# Nanobody substitutions against the ribonuclease P protein component

Target, the ribonuclease P protein component: MLSRPQDFAALQEHGAMRSHPLLAARTRRTDLETTRFGLATGRVLGSAVVRNRVRRRLREALRVMAPSFQPGWDVLIIARPAIVAADHEAVVTALGRLLGRAGVLGGREA

Starting nanobody, numbered sequentially along the chain: QVQLVESGGGLVQVGGSLRLSCVVSGSISRLLFIGWYRQAPGKRREMVADIFGGDVKVYAGSVKGRFTISRDNAKKTSYLQMNNVKPEDTGVYYCRLKSGSIYWGQGTQVTVSS

Folding the sequences together gives this model.
Amino acid sequence: MLSRPQDFAALQEHGAMRSHPLLAARTRRTDLETTRFGLATGRVLGSAVVRNRVRRRLREALRVMAPSFQPGWDVLIIARPAIVAADHEAVVTALGRLLGRAGVLGGREA
Amino acid sequence: QVQLVESGGGLVQVGGSLRLSCVVSGSISRLLFIGWYRQAPGKRREMVADIFGGDVKVYAGSVKGRFTISRDNAKKTSYLQMNNVKPEDTGVYYCRLKSGSIYWGQGTQVTVSS
Repeated sequence: MLSRPQDFAALQEHGAMRSHPLLAARTRRTDLETTRFGLATGRVLGSAVVRNRVRRRLREALRVMAPSFQPGWDVLIIARPAIVAADHEAVVTALGRLLGRAGVLGGREA
Repeated sequence: QVQLVESGGGLVQVGGSLRLSCVVSGSISRLLFIGWYRQAPGKRREMVADIFGGDVKVYAGSVKGRFTISRDNAKKTSYLQMNNVKPEDTGVYYCRLKSGSIYWGQGTQVTVSS
């Protein structure tokens, strides 16, 4: 997971932005052999309990998708309020579509 | 109990086609995270094709444009259509389902001959 302030700053300044009603993603190529994720779950989502639940759901979805990630990406996932009411399938589909368009997942078909 | 059974493997000539099936039984309502992986002798198991959620399909670069993954939730079955096969496609093909736990099938052998 992304944790350093300079990595977040580079991602926000130079990362490409893609949006979905449930979440958005900023992506940036790196020269690392791994792909790193940060999660932004702001106060607009609700209480700390709600925010922690959203973070947990996103981490689980990313863990399941991990065998399909291309190396060399930094990714910031930004949760939007609609995600709170979304079921698991909708969240995974949104992630897959955004990461597929960005090239973080392998080849994508509609 | 969740059980995955692959079928459709066998001998196929270079340039030929083969269709693999993975039937899922047990208390599973949908095949939300289902995919195909393969292992050649002396190599690690690698992702071949995956489906994430609704209709997001992902392929390894080595098979893109040649293989197609699909899913039929009503039949609890995933398919891997293998077209224009190459010798490097030889290996044991496994389906994988993530539904709470990760489940693997026993595998089906695909051998590509020249």

All structures and binding outcomes described here were computed predictions, not measurements.

## Isoleucine in place of Leu32, glutamate in place of Phe52

In the starting nanobody, Leu32 of CDR1 lay against target Glu89, and Phe52 of CDR2 against target Met65 and Ser68. With isoleucine and glutamate at these positions, the mutant was a poorer predicted binder and was dropped. It could not be placed reliably on the target. A charge beside the target's nonpolar Met65 may have been costly, but the two substitutions were not separated.

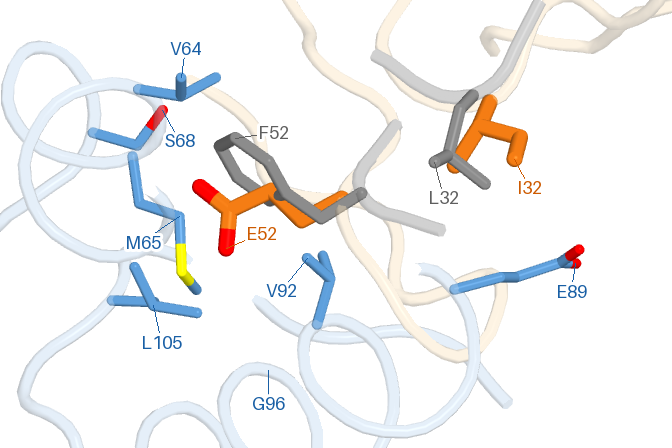
Glutamate in place of Phe52 and isoleucine in place of Leu32, overlaid on the parent's pose, with old side chains gray, new ones orange and target residues, including Met65, Ser68 and Glu89, blue. Each close-up shows one of several predicted models, with close polar atoms joined by dashes; a bond that most other predictions lack is treated as absent in the text.

## Lysine in place of Arg30, alanine in place of Gly54

Arg30 in CDR1 formed a salt bridge with target Glu89, while the backbone of Gly54 in CDR2 hydrogen-bonded to target Thr93. The mutant scored far above the parent and replaced it. Lys30 and Ala54 preserved both interactions, and the new methyl group rested on Thr93. That packing, or a less flexible CDR2 backbone, may have helped, although the lysine could also have contributed.

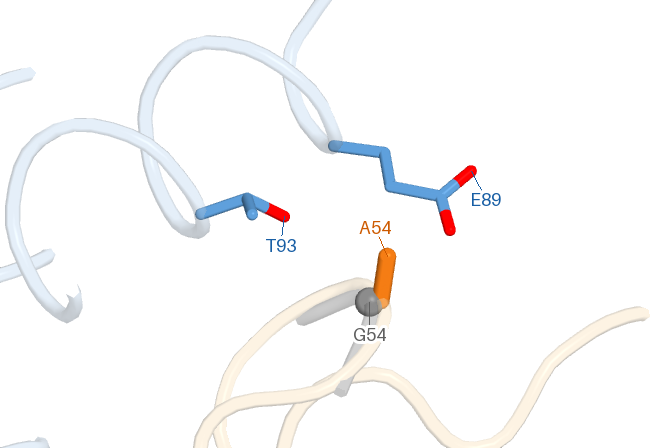
Alanine in place of Gly54, with target Glu89 and Thr93.

## Methionine in place of Ala54

The parent's Ala54 met target Thr93 through both its methyl group and a backbone hydrogen bond. Methionine left predicted binding about the same, so alanine stayed. Met54 kept these interactions and reached target Glu89, while framework Lys64 touched target Gly107. The extra contacts brought no evident benefit.

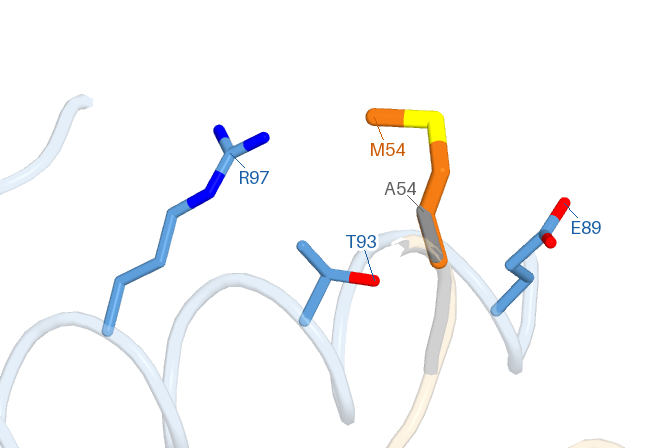
Methionine in place of Ala54, with target Glu89, Thr93 and Arg97.

## Tyrosine in place of Phe52

This substitution added a hydroxyl to the ring lying against target Met65, Ser68 and Leu105. The mutant scored below the parent and was set aside. Tyr52 hydrogen-bonded to Ser68 but no longer touched Leu105, and binder Asp50 lost its own bond to Ser68. The hydroxyl seemed to trade one hydrogen bond for another at the expense of nonpolar packing.

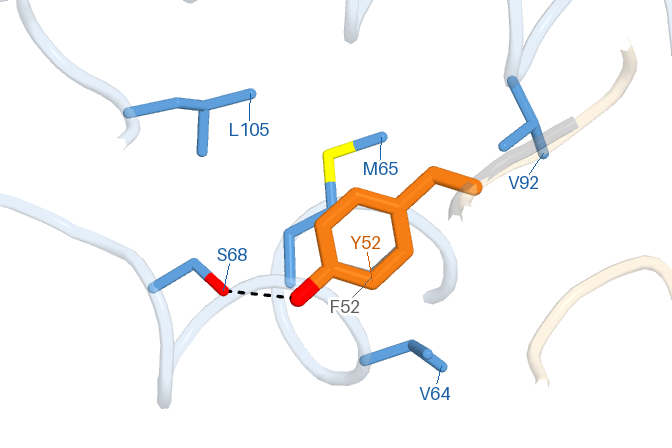
Tyrosine in place of Phe52, with target Met65, Ser68 and Leu105.

## Tyrosine in place of Lys98

In the parent, Lys98 of CDR3 leaned on Val64 in a target helix. Tyrosine made the nanobody a better predicted binder and was carried forward. It retained the Val64 contact and both packed against and hydrogen-bonded to target Glu60. A ring tipped with a hydroxyl probably suited this spot, where a nonpolar side chain adjoined an acidic one.

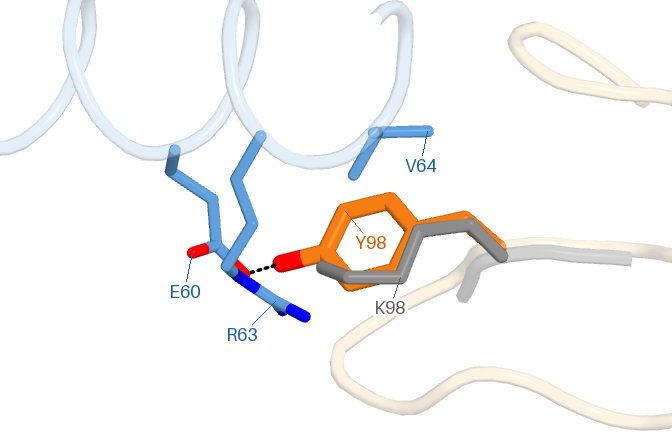
Tyrosine in place of Lys98, with target Glu60, Arg63 and Val64.

## Asparagine in place of Gly53, lysine in place of Tyr59

Both substitutions fell in CDR2, where Gly53 grazed target Glu89, Val92 and Thr93, and Tyr59 shared a backbone-to-backbone hydrogen bond with target Gly107. The result was a far poorer predicted binder, and the parent stood. Lys59 kept the backbone bond. Asn53 hydrogen-bonded to Thr93, but binder Ala54 lost its bond to that residue, and binder Asp50 its bond to target Ser68. A side chain at position 53 may have displaced the loop, though it was not tested alone.

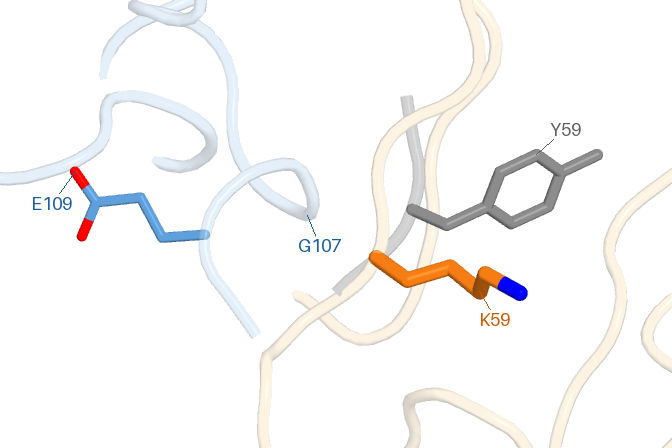
Lysine in place of Tyr59, with target Gly107 and Glu109.

## Alanine in place of Val56

Val56 in CDR2 sat against Gly96 and Arg97 on a target helix. Trimmed to alanine, the mutant scored far below the parent, and valine was retained. Ala56 reached only Gly96, and packing was also lost between binder Ala54 and target Thr93 and between binder Phe33 and target Ala61. Valine's branched side chain likely filled the space over the target glycine and steadied the surrounding interface.

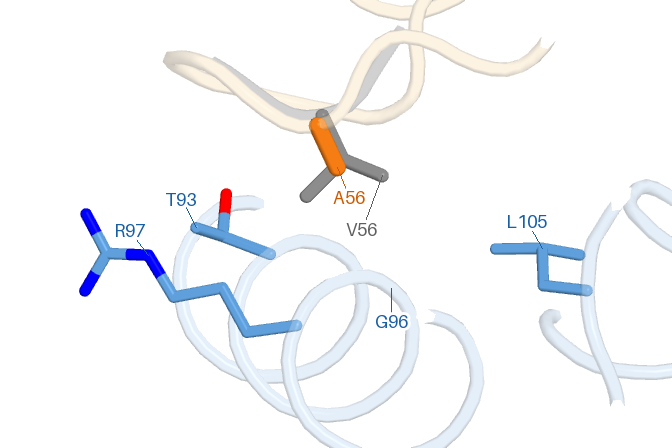
Alanine in place of Val56, with target Thr93, Gly96 and Arg97.

## Tryptophan in place of Phe33

Phe33 in CDR1 touched a nonpolar patch formed by target Ala61, Val64 and Val92. Tryptophan gave a poorer predicted binder and was not kept. The larger ring held those contacts and added target Met65, but binder Val58 came away from target Ser68. Extra bulk here may have hindered the seating of CDR2.

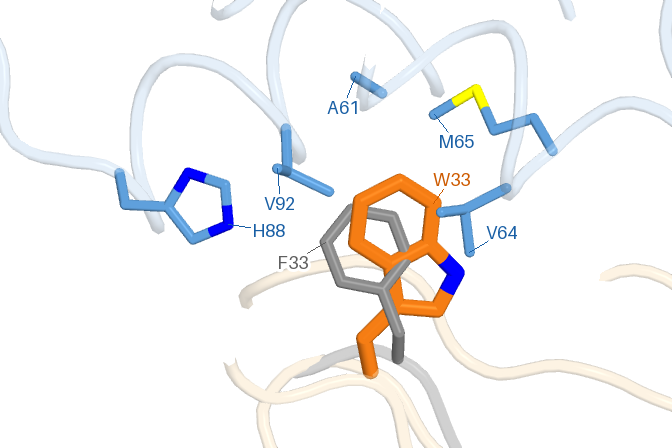
Tryptophan in place of Phe33, with target Ala61, Val64, Met65 and Val92.

## Isoleucine in place of Leu31, alanine in place of Phe33

Leu31 in CDR1 had no consistent target contact, whereas Phe33 covered target Ala61, Val64 and Val92. This mutant scored above the parent, and both substitutions were carried forward. Ile31 only brushed target Glu89, as Ala33 did Val64. However, binder Phe52 now reached Val64, binder Tyr98 hydrogen-bonded to target His88, and binder Lys30 packed against Glu89, although some CDR2 contacts with target Ser68 and Thr93 disappeared. Removing the ring plausibly made room for the nearby aromatics, but a contribution from Ile31 could not be excluded.

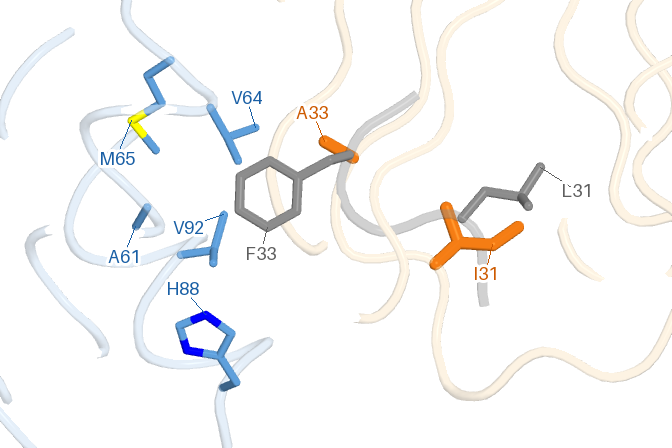
Alanine in place of Phe33 and isoleucine in place of Leu31, with target Ala61, Val64, His88 and Val92.

## Glutamate in place of Phe52, glycine in place of Val58

In CDR2, Phe52 now rested on target Val64, Met65 and Ser68, and Val58 on Leu105 and Gly106 in a target loop. Substituting both produced a far poorer predicted binder, which was discarded. The nanobody adopted a different pose, with Glu52 salt-bridged to target Arg97 and Gly58 just skimming target Arg101. The loss of both nonpolar side chains probably removed support for the original arrangement.

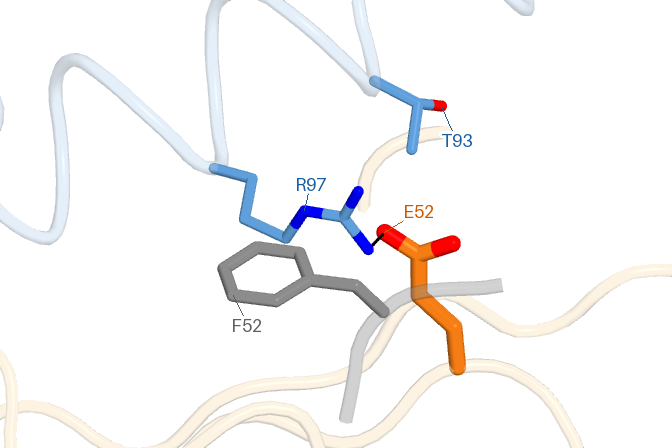
Glutamate in place of Phe52, with target Thr93 and Arg97 and the parent overlaid on the mutant's pose.

## Phenylalanine in place of Leu32, valine in place of Ala54

Binder Leu32 contacted target His88 and Glu89, and binder Ala54 made its backbone hydrogen bond to target Thr93. With both side chains enlarged, the mutant scored about level with the parent and was not adopted. Phe32 and Val54 kept those interactions, and the valine also touched Glu89, while binder Phe52 lost target Val64. Both positions appeared to have room for larger nonpolar groups.

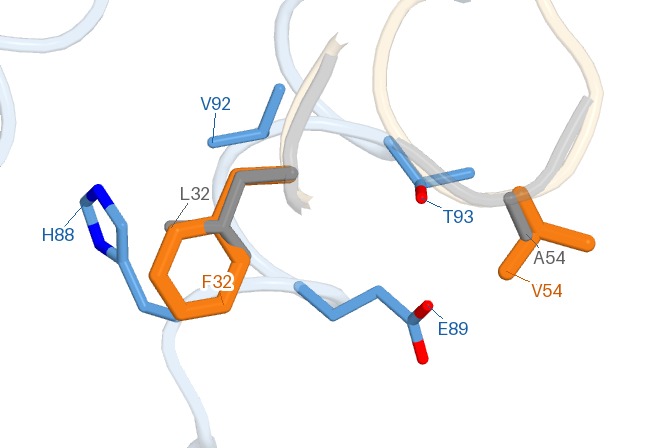
Phenylalanine in place of Leu32 and valine in place of Ala54, with target His88, Glu89 and Thr93.

## Glycine in place of Ser29, tyrosine in place of Phe52

Ser29 in CDR1 made no lasting contact, while Phe52 lay on target Val64, Met65 and Ser68. Predicted binding was essentially unchanged, and the parent remained. Tyr52 preserved the ring's packing and hydrogen-bonded to Ser68. Tyrosine may have cost less than before because this parent already lacked the bond from binder Asp50 to Ser68, though Gly29 could also have offset a penalty.

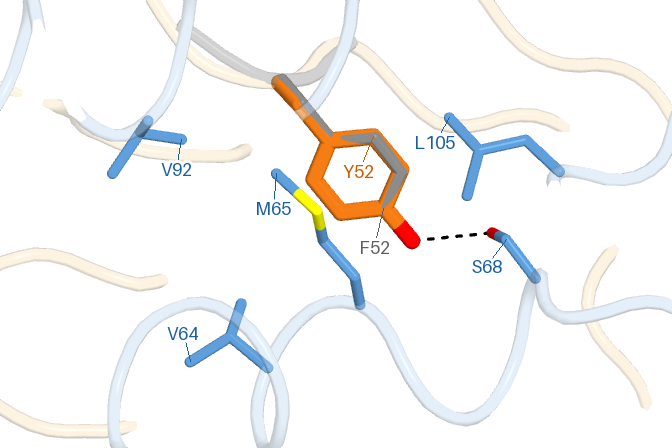
Tyrosine in place of Phe52, with target Val64, Met65 and Ser68.

## Arginine in place of Gly53, phenylalanine in place of Arg96

Binder Gly53 lightly touched target Glu89, Val92 and Thr93. Arg96 in CDR3 lay against target Val64 and hydrogen-bonded to its backbone. The mutant scored far below the parent and was dropped. No dependable pose emerged, so contacts could not explain the result. Arginine may have been too large for position 53, and a phenylalanine side chain could not supply the hydrogen bond at 96.

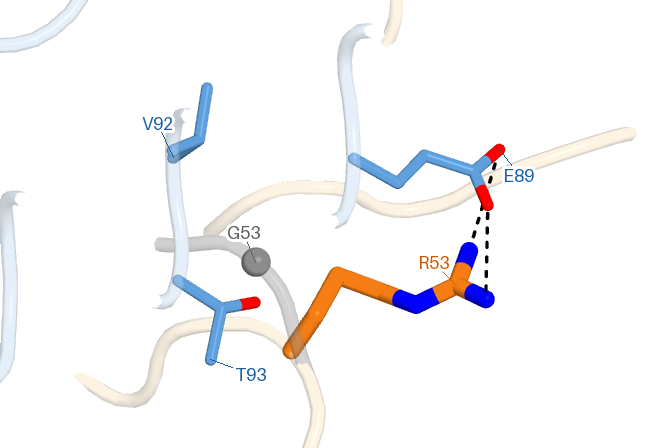
Arginine in place of Gly53, with target Glu89, Val92 and Thr93.

## Phenylalanine in place of Leu32, asparagine in place of Phe52

The parent's Leu32 met target His88 and Glu89, and its Phe52 met target Val64, Met65 and Ser68. This pair of substitutions made a much poorer predicted binder, and neither was kept. The mutant's position on the target was uncertain. Since Phe32 had been tolerated alongside Val54, the likelier cause was the small polar asparagine at a site previously filled by a ring.

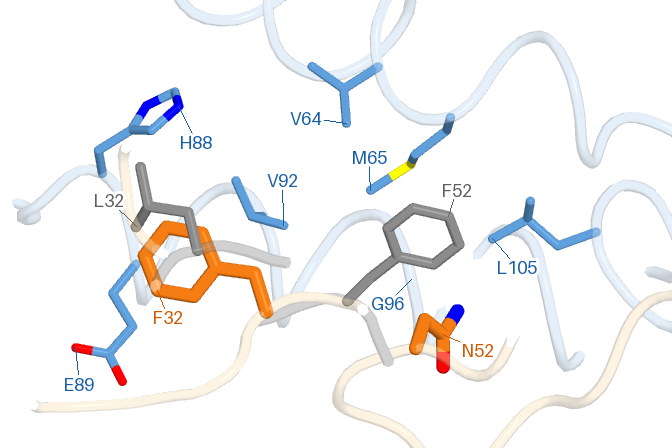
Asparagine in place of Phe52 and phenylalanine in place of Leu32, with target Val64, Met65, His88 and Glu89.

## Serine in place of Phe52, methionine in place of Arg96

Binder Phe52 and Arg96 converged on target Val64, the ring also touching target Met65 and Ser68 and the arginine bonding to the valine's backbone. Scoring far below the parent, the mutant was rejected. It had no reliable modelled pose. The loss of aromatic packing, of the hydrogen bond, or of both could have been responsible.

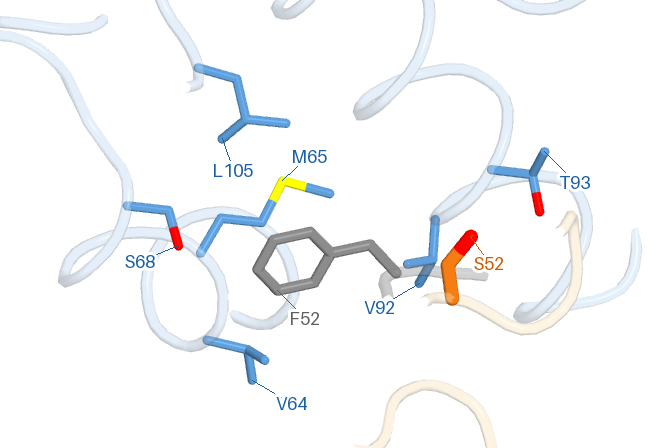
Serine in place of Phe52, overlaid on the parent's pose, with target Val64, Met65 and Ser68.

## Asparagine in place of both Gly53 and Tyr59

Binder Gly53 sat just within reach of target Glu89, Val92 and Thr93, and binder Tyr59 paired its backbone with that of target Gly107. The mutant was a far poorer predicted binder and went no further. Asn53 hydrogen-bonded to Glu89 and Thr93, and Asn59 added a backbone bond to target Gly106. Yet binder Ala54 again lost its bond to Thr93, and binder Leu32 and Phe52 parted from target His88 and Val64, respectively. The recurrence suggested that position 53 needed glycine's small size or flexibility, although every test included a second substitution.

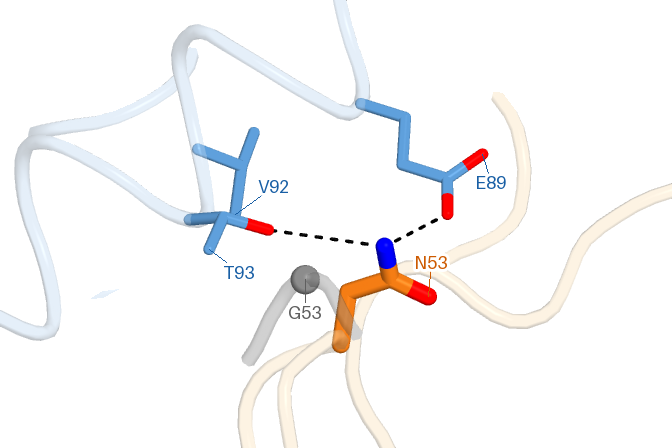
Asparagine in place of Gly53, with target Glu89, Val92 and Thr93.

## Aspartate in place of Gly100

Gly100 in CDR3 made only glancing contact with target Glu60. The aspartate mutant scored on a par with the parent, so glycine stayed. Asp100 found no stable partner on the target, and presumably lay too far from Glu60 for the like charges to matter.

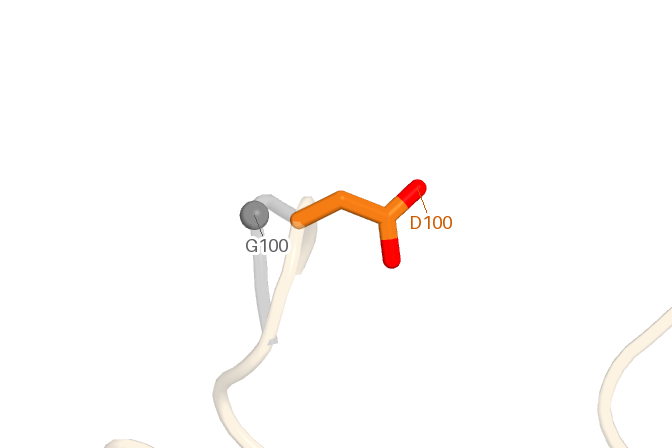
Aspartate in place of Gly100, with no target residue near enough to be drawn.

## Histidine in place of Tyr98

Binder Tyr98 lay against target Glu60, Val64 and His88, hydrogen-bonding to the glutamate and the histidine. The mutant scored below the parent, and tyrosine was retained. His98 kept only the Val64 contact, and framework Met47 lost target Pro67. The shorter side chain apparently could not bridge the two polar partners.

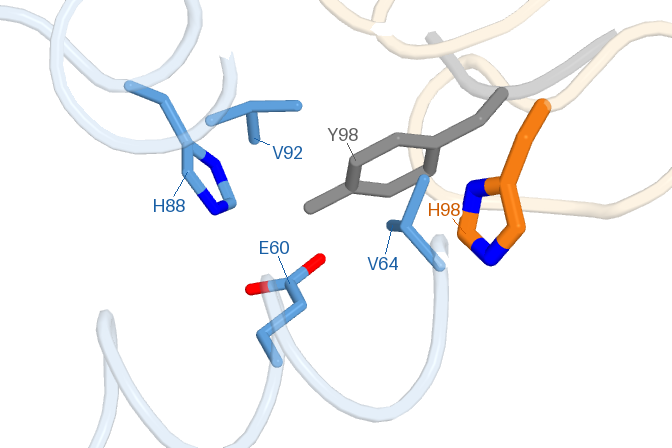
Histidine in place of Tyr98, with target Glu60, Val64 and His88.

## The final design and what the target favored

The best design, a far better predicted binder than the starting nanobody, carried lysine in place of Arg30, isoleucine in place of Leu31, alanine in place of both Phe33 and Gly54, and tyrosine in place of Lys98.

Final sequence: QVQLVESGGGLVQVGGSLRLSCVVSGSISKILAIGWYRQAPGKRREMVADIFGADVKVYAGSVKGRFTISRDNAKKTSYLQMNNVKPEDTGVYYCRLYSGSIYWGQGTQVTVSS

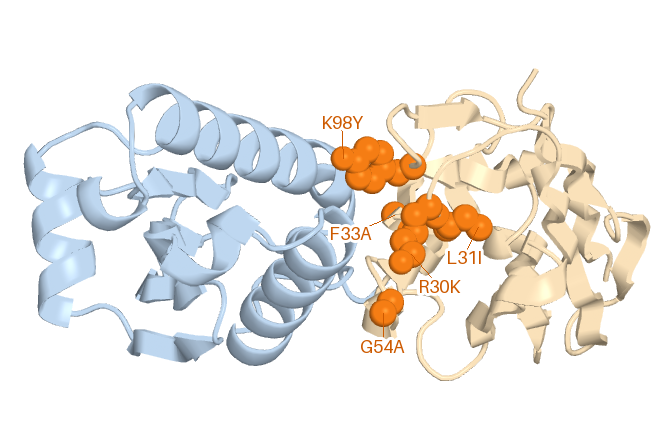
The whole final complex, with the target pale blue, the binder pale orange and side chains that differ from the start shown as orange spheres.

The predictions favored nonpolar packing against the target's helices, with polar interactions around it. The clearest preferences in the binder were an aromatic ring, preferably phenylalanine, at 52 against target Val64, Met65 and Ser68; valine at 56 over target Gly96 and Arg97; and tyrosine at 98 between target Glu60 and His88. Paired substitutions gave less direct support for glycine at 53, a small residue at 33, lysine at 30 beside target Glu89, valine at 58 on target Leu105, and arginine at 96 bonded to the target backbone. Binder Asp55 kept a salt bridge with target Arg97, and framework Tyr37 and Met47 covered target Pro67, but these were never varied.

Binder positions 32 and 54 tolerated larger nonpolar residues without gain. The predictions argued against charged or small polar residues at 52, added bulk at 33 or 53, and shorter side chains at 56 or 98. New hydrogen bonds were not favored when they came at the cost of the existing fit of CDR2.